# Reshaping a minibinder for a Prevotella DUF3791 protein

The starting design is a helical minibinder of 94 residues, modelled against the helices of a DUF3791 domain-containing protein from Prevotella.

Target: MNEDSTQIIKSARCARVIQTLSTMYGISLSEATDMYYNSETSNMIEEGVADLHCRSEKYLSEEIWKEVHETN

Starting design: MSVEELVEKAYARLLKRIRKEAKTTEDIYKIFREEVEKLVSLEHPLVKEMLRFIRSILEKASEEGKKKAKKLLRRAELVFVVYLRALLQEKEAQ

The two are predicted to dock like this:
Amino acid sequence: MNEDSTQIIKSARCARVIQTLSTMYGISLSEATDMYYNSETSNMIEEGVADLHCRSEKYLSEEIWKEVHETN
Amino acid sequence: MSVEELVEKAYARLLKRIRKEAKTTEDIYKIFREEVEKLVSLEHPLVKEMLRFIRSILEKASEEGKKKAKKLLRRAELVFVVYLRALLQEKEAQ
């Protein structure tokens, strides 16, 4: 039970961020998935660094986009 | 049974089989491939895209060492969940 619940919760947040990234920037789900997977931001989200796991999908998607495309 | 229900069942069975049957990374590849093949006949654009993506990941994972292969399998699982979510949202929009 706990293993299934934990996996579903982690996957659901990741899926929500990836979907949001795809919608906000008009990229395919495959492109958004690769972008999320390769980002340092996603590693930090999954580790719970700086309470990133508590931030909105919009905020996280914007951070991933900025990481990949710019670093101001 | 609907497309999203078939994909959801395949994902749930995948997770259950990996937990109960898999002892090696190679076992996980086999299970992934078997469950994905059950979905090949579905005529839905999102499912076809998901399958192409997962197959590409599994092919690369079979070429890698154990550590990299485990990471690639996590990526394939993520693809499954992302596309299942997209299917569910599409149905709700109908």
């Amino acid at each position: 039970m706990n293993e299934d619940s934990t996996q579903i919760i982690k996957s659901a947040r990741c899926a929500r961020v990836i979907q949001t990234l795809s919608t906000m920037y008009g990229i395919s789900l495959s492109e958004a998935t690769d972008m999320y997977y390769n980002s340092e931001t996603s590693n930090m989200i999954e580790e719970g660094v700086a309470d990133l796991h508590c931030r909105s999908e919009k905020y996280l998607s914007e951070e991933i986009w900025k990481e990949v495309h710019e670093t101001n | 049974m609907s497309v999203e229900e078939l994909v959801e069942k395949a994902y749930a069975r995948l997770l259950k089989r990996i937990r109960k049957e898999a002892k090696t990374t190679e076992d996980i590849y086999k299970i992934f491939r078997e469950e994905v093949e059950k979905l090949v006949s579905l005529e839905h654009p999102l499912v076809k895209e998901m399958l192409r993506f997962i197959r590409s990941i599994l092919e690369k994972a079979s070429e890698e060492g154990k550590k990299k292969a485990k990471k690639l399998l996590r990526r394939a699982e993520l693809v499954f969940v992302v596309y299942l979510r997209a299917l569910l949202q599409e149905k709700e929009a109908q």

The binder's fourth helix supplies most of the interface. In the middle, Leu78 rests against target Cys14 and Tyr36, while Val82 meets target Ala15, Ile18 and Leu29. Salt bridges lie around this largely nonpolar center: binder Arg74 and Arg75 pair with target Glu46 and Asp34, and Arg19, on helix 1, pairs with target Asp4. Helix 3 lays Phe53 against target Ser30 and Thr33.

All structures and binding outcomes here are computer predictions, not measurements. Each trial changes the binder and compares it with the baseline, the best design so far.

## Trial 1: What does changing Val82 to Met do?

Prediction: The variant is expected to be a weaker binder. Valine, on helix 4, sits against a hydrophobic patch made of target Ala15, Ile18 and Leu29. With methionine, the binder cannot be placed reliably, perhaps because a long, unbranched side chain fits that patch poorly. Valine stays.

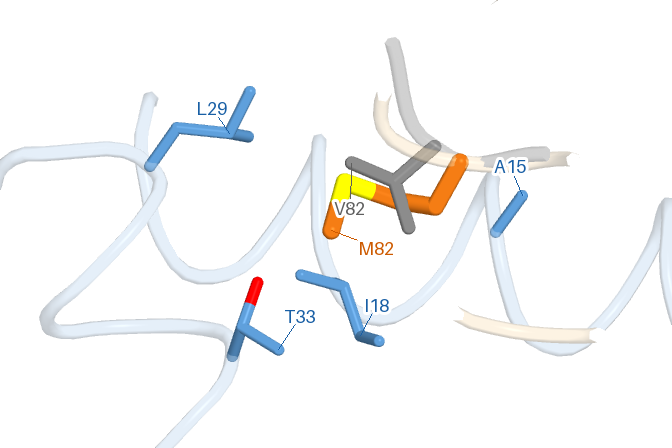
Val82 to Met near target Ala15, Ile18, Leu29 and Thr33, with the old side chain gray, the new one orange and target residues blue. Here and below, any dashes link polar atoms that lie close in one sampled model; a bond that most other predictions lack is treated as absent in the text.

## Trial 2: How does Val81 to Lys fare?

Prediction: This change is computed to be unfavorable. Val81, also on helix 4, touches target Ser11, and the lysine variant has no dependable docking position. A long, charged side chain may be hard to accommodate so close to the target helix. The baseline stands.

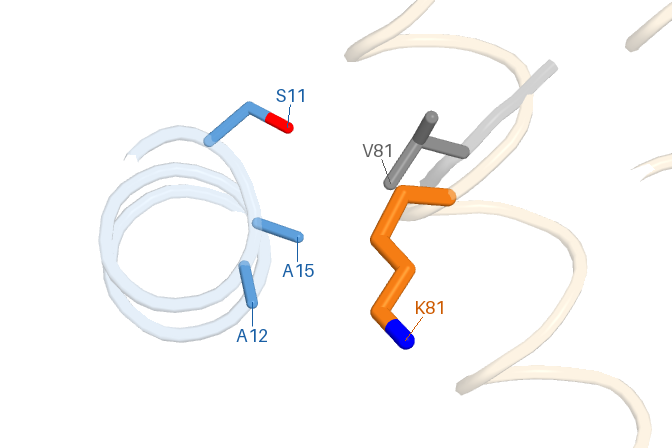
Val81 to Lys beside target Ser11, Ala12 and Ala15.

## Trial 3: What comes of Glu77 to Phe?

Prediction: The design is predicted to bind far better. Glu77, on helix 4, hydrogen-bonds to target Gln7, whereas phenylalanine finds no consistent partner, so the local contacts do not explain the gain.

Elsewhere, binder Glu8 and Tyr11 now meet target Ile8, and Leu15 reaches target Asp4. Helix 4 loses three links: Lys71 with target Tyr37, Arg74 with target Glu46, and Arg85 with target Ala15. The binder may be settling in a way that makes more use of helix 1. Phe77 joins the baseline.

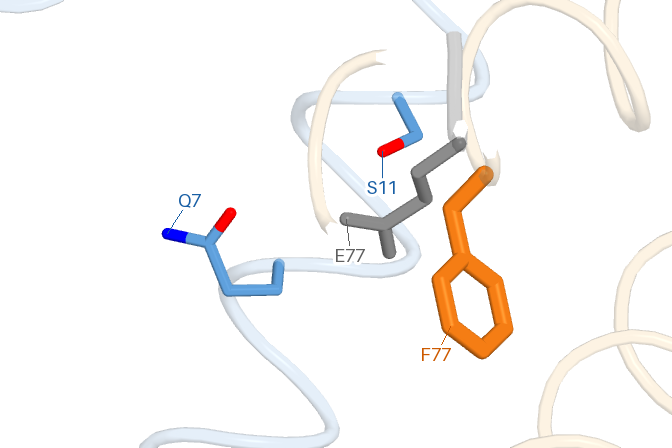
Glu77 to Phe with target Gln7 and Ser11.

## Trial 4: What happens with Tyr11 to Leu and Val79 to Leu?

Prediction: The modelled interaction gets much weaker. Position 11, on helix 1, still touches target Ile8, and position 79, on helix 4, goes from grazing target Thr33 to resting against it. Binder Phe53 loses its own contact with that threonine, which hints at crowding.

Binder Leu15 and Phe77 gain contact with target Gln7, and Lys70 forms a salt bridge with target Glu3, so added contacts need not mean a better design. Neither change is kept.

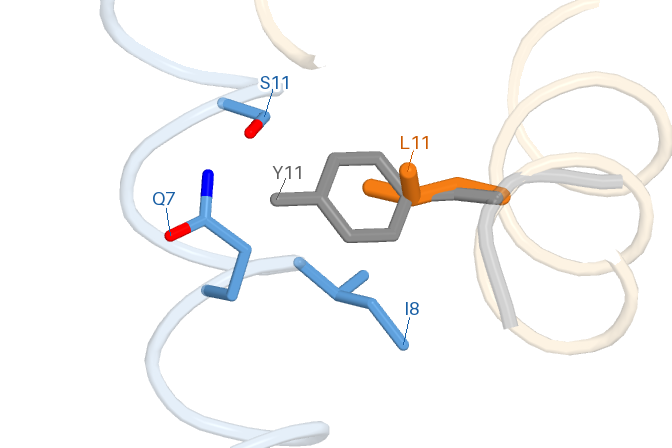
Tyr11 to Leu near target Gln7, Ile8 and Ser11.

## Trial 5: What does Val82 to Met do with Phe77 in place?

Prediction: It is expected to hurt badly. In this baseline, Val82 contacts target Ala15 and Ile18. Methionine again leaves the binder's placement uncertain, suggesting a mismatch with this patch whichever of the two residues occupies position 77. The change is dropped.

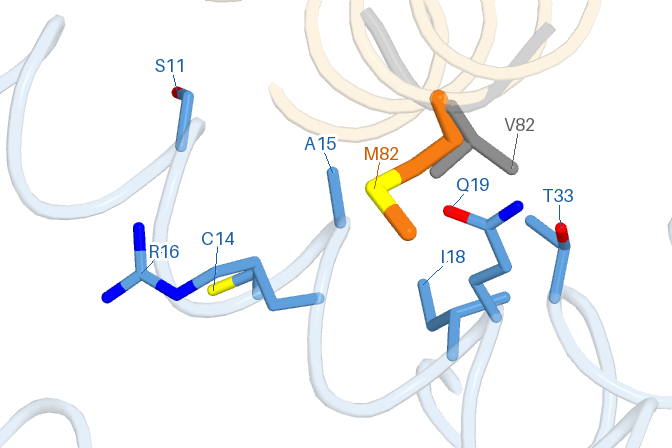
Val82 to Met, overlaid on the earlier design's pose, among target residues including Ala15, Ile18 and Gln19.

## Trial 6: How do Arg75 to His and Ala86 to Leu fare together?

Prediction: The pair is computed to be strongly unfavorable. On helix 4, Arg75 forms a salt bridge with target Asp34 and leans on target Tyr37, while Ala86 only brushes target Gln19 and Leu29. The variant yields no trustworthy arrangement. Histidine is shorter than arginine and mostly neutral, and leucine needs more room than alanine, so either could be responsible. Both are discarded.

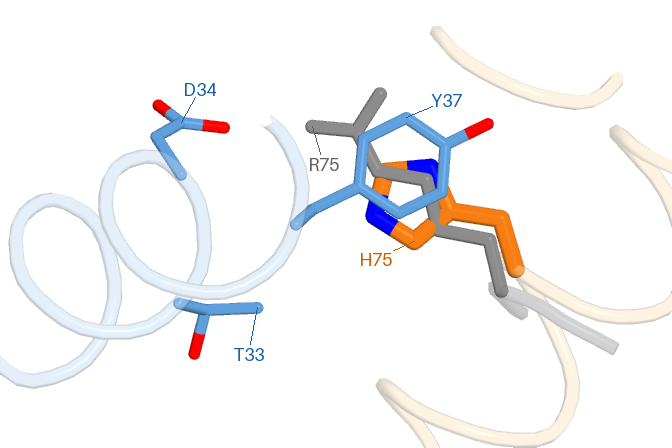
Arg75 to His beside target Thr33, Asp34 and Tyr37.

## Trial 7: What is the effect of Val82 to Leu?

Prediction: The variant is expected to be a stronger binder. Leucine keeps valine's contacts with target Ala15 and Ile18 and extends to target Gln19 and Leu29. Nearby, binder Leu78 trades target Tyr36 for target Ala15 and Tyr37, and Arg75 gives up its salt bridge with target Asp34.

Leucine and methionine are similar in size, so shape probably matters: a branched tip may fill this patch better than a flexible chain. Leu82 is carried forward.

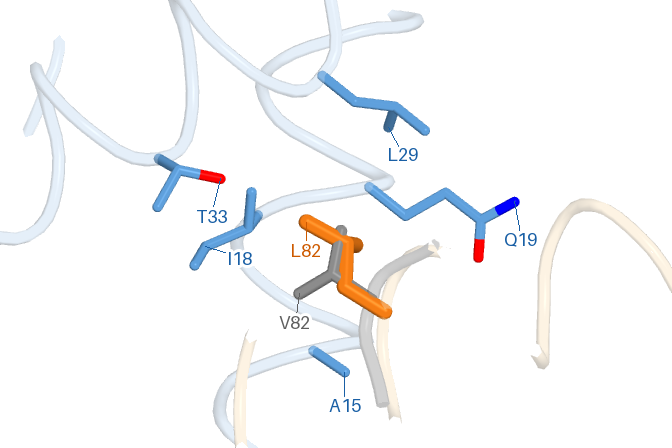
Val82 to Leu among target Ala15, Ile18, Gln19, Leu29 and Thr33.

## Trial 8: What comes of Tyr11 to Trp plus Val81 to Ser?

Prediction: This design is predicted to bind far worse. Binder Tyr11 and Val81 both touch target Ser11, and the tyrosine also meets target Ile8. After the changes, no reliable complex emerges. Tryptophan may be too bulky, or serine may offer too little nonpolar surface, but the trial cannot separate the two. The baseline holds.

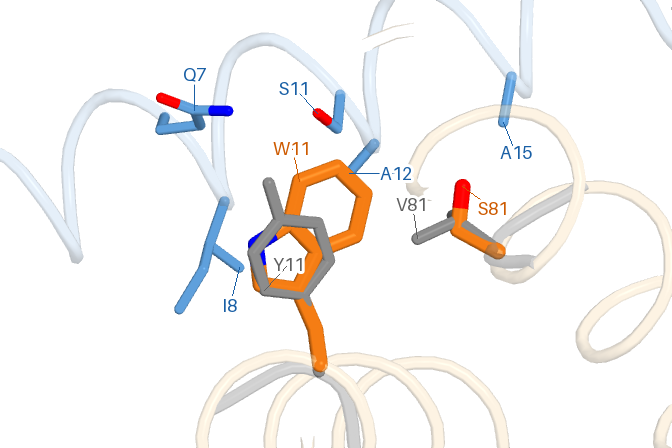
Tyr11 to Trp and Val81 to Ser, overlaid on the earlier design's pose, near target Gln7, Ile8, Ser11, Ala12 and Ala15.

## Trial 9: What do Ala12 to Tyr and Arg85 to Met do?

Prediction: Together they are expected to hurt considerably. On helix 1, Ala12 hardly reaches target Ile8, while tyrosine lies against it and hydrogen-bonds to target Ser5. On helix 4, Arg85 rests along target Arg16 and hydrogen-bonds to target Gln19, while methionine merely skims that surface. The loss at 85 may outweigh the new contacts at 12, though neither change is tested alone. Both are set aside.

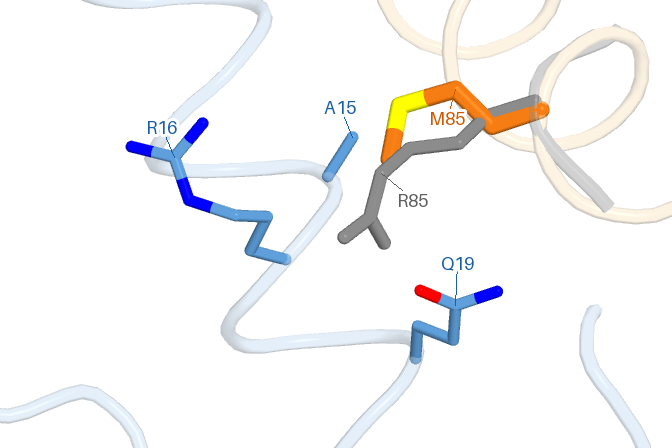
Arg85 to Met with target Ala15, Arg16 and Gln19.

## Trial 10: How does Arg85 to Leu fare?

Prediction: The modelled interaction becomes far weaker. Leucine cannot reproduce arginine's hydrogen bond to target Gln19, and the binder no longer adopts a convincing position. Arginine's reach and polar tip seem to be worth having even beside the positively charged target Arg16. Arg85 remains.

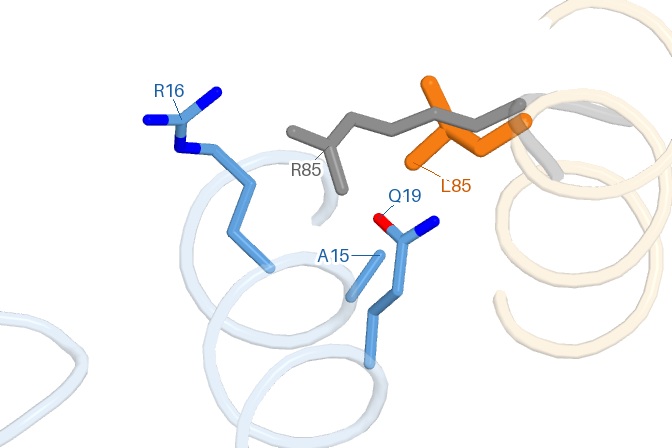
Arg85 to Leu near target Ala15, Arg16 and Gln19.

## Trial 11: What happens with Leu78 to Gly?

Prediction: A much weaker binder is expected. Leu78 lies at the heart of the interface, touching target Ser11, Cys14, Ala15, Ile18 and Tyr37. With glycine, the docking is unresolved. Removing the side chain probably leaves a cavity, and glycine's flexibility may also loosen helix 4. Leucine is retained.

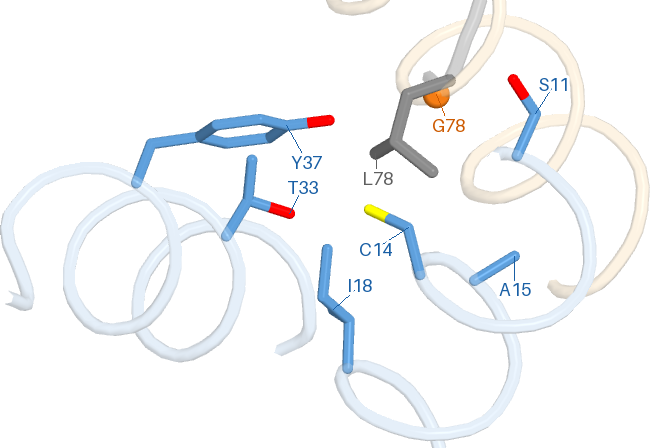
Leu78 to Gly among target Ser11, Cys14, Ala15, Ile18, Thr33 and Tyr37.

## Trial 12: What is the effect of Phe53 to Met?

Prediction: Binding is computed to be about the same. From helix 3, both side chains lie against target Ser30 and Thr33, so this contact does not appear to require an aromatic ring. The baseline keeps Phe53.

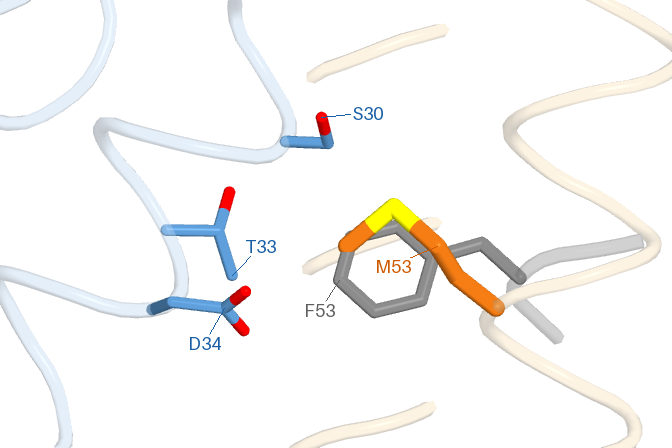
Phe53 to Met beside target Ser30, Thr33 and Asp34.

## Trial 13: What does changing Tyr83 to Phe do?

Prediction: The change is computed to be highly unfavorable. Tyr83, on helix 4, rests on target Leu29 and hydrogen-bonds to the backbone of target Ser30. Phenylalanine lacks only the hydroxyl, yet the binder can no longer be positioned with confidence. That points to the hydrogen bond as an anchor, and tyrosine stays.

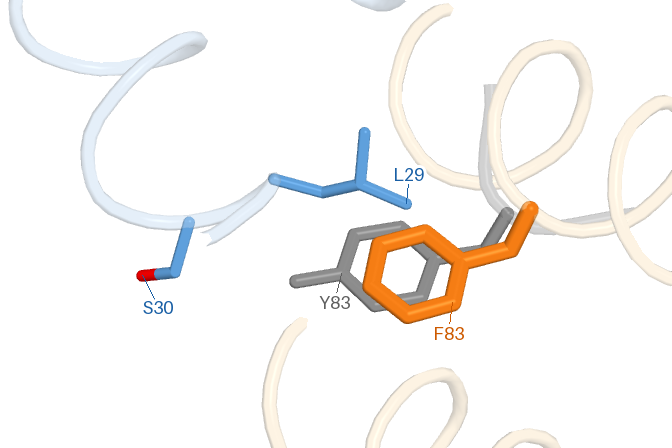
Tyr83 to Phe with target Leu29 and Ser30.

## Trial 14: What comes of Arg75 to Leu and Gln89 to Asn?

Prediction: The variant is predicted to bind much worse. Toward opposite ends of helix 4's contact surface, Arg75 leans on target Tyr37 and Gln89 hydrogen-bonds to target Gln19. The altered binder has no clear placement. Asparagine may fall short of its partner, or leucine may replace arginine poorly against the aromatic ring. Neither change is adopted.

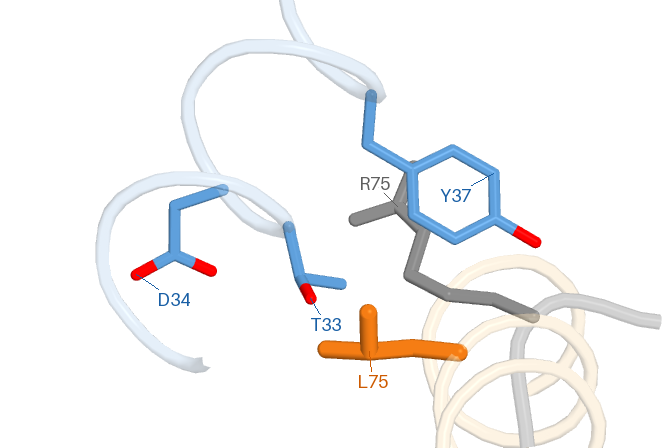
Arg75 to Leu near target Thr33, Asp34 and Tyr37.

## Trial 15: How do Tyr11 to Ala and Phe53 to Met fare together?

Prediction: The pair is expected to help. Binder Ala11 keeps contact with target Ile8 but lets go of target Ser11, while Met53 preserves the packing against target Ser30 and Thr33. Binder Leu15 and Phe77 now reach target Ile8 as binder Glu8 leaves it, and Phe77 also meets target Gln7.

Met53 alone makes little difference in trial 12, so the gain probably depends on Ala11, by itself or with Met53. A small side chain may let its neighbors approach the target. Both changes enter the baseline.

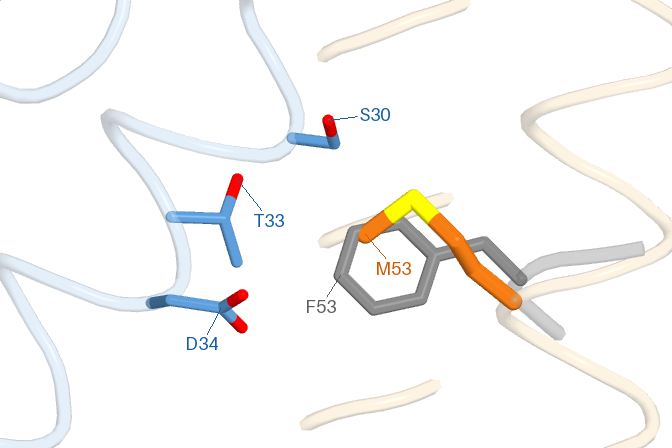
Phe53 to Met with target Ser30, Thr33 and Asp34.

## Trial 16: What happens with Arg19 to Tyr and Glu49 to Gly?

Prediction: The modelled interaction weakens sharply. On helix 1, tyrosine replaces Arg19's salt bridge to target Asp4 with a hydrogen bond and packing. On helix 3, Glu49 only grazes target Ser30, and glycine makes no lasting contact. The lost charge pairing, a less stable helix, or both could be responsible. The baseline is unchanged.

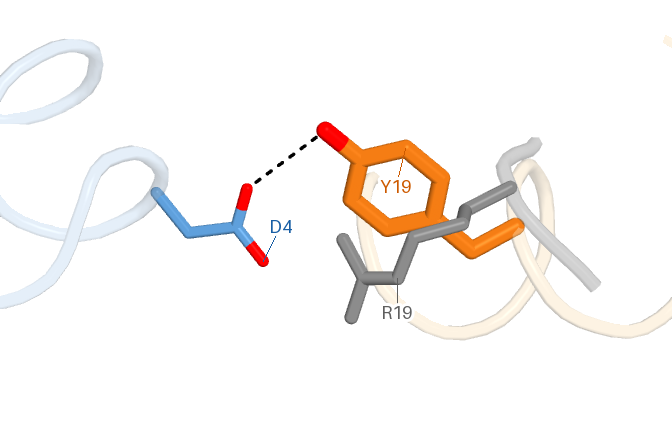
Arg19 to Tyr beside target Asp4.

## The final design and what the target wants

The best design comes from trial 15 and carries Tyr11 to Ala, Phe53 to Met, Glu77 to Phe and Val82 to Leu. It is predicted to bind far better than the start, with a confidently modelled interface.

Final design: MSVEELVEKAAARLLKRIRKEAKTTEDIYKIFREEVEKLVSLEHPLVKEMLRMIRSILEKASEEGKKKAKKLLRRAFLVFVLYLRALLQEKEAQ

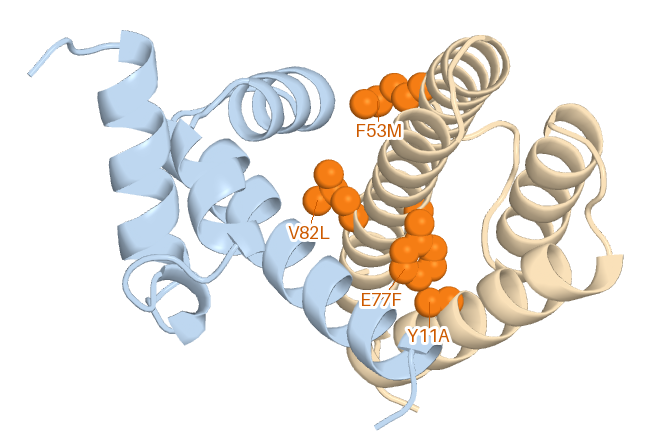
The final complex, with the target pale blue, the binder pale orange and side chains that differ from the start as orange spheres.

The predictions favor a nonpolar stripe along binder helix 4: Phe77 against target Gln7, Ile8 and Ser11, Leu78 amid target Cys14, Ile18 and Tyr37, a compact Val81 on target Ser11, and a branched Leu82 on target Ala15, Ile18 and Leu29.

Around that stripe, they favor keeping side chains with reach and polar tips: Tyr83 for the backbone of target Ser30, and Arg85 for target Gln19. Binder Arg19, Arg75 and Gln89 also look worth keeping, and a small residue seems to suit position 11, though that evidence comes from paired changes. Position 53 accepts phenylalanine or methionine.

The predictions argue against methionine at 82, lysine at 81, glycine at 78, and removing the hydrogen-bonding groups at 83 or 85.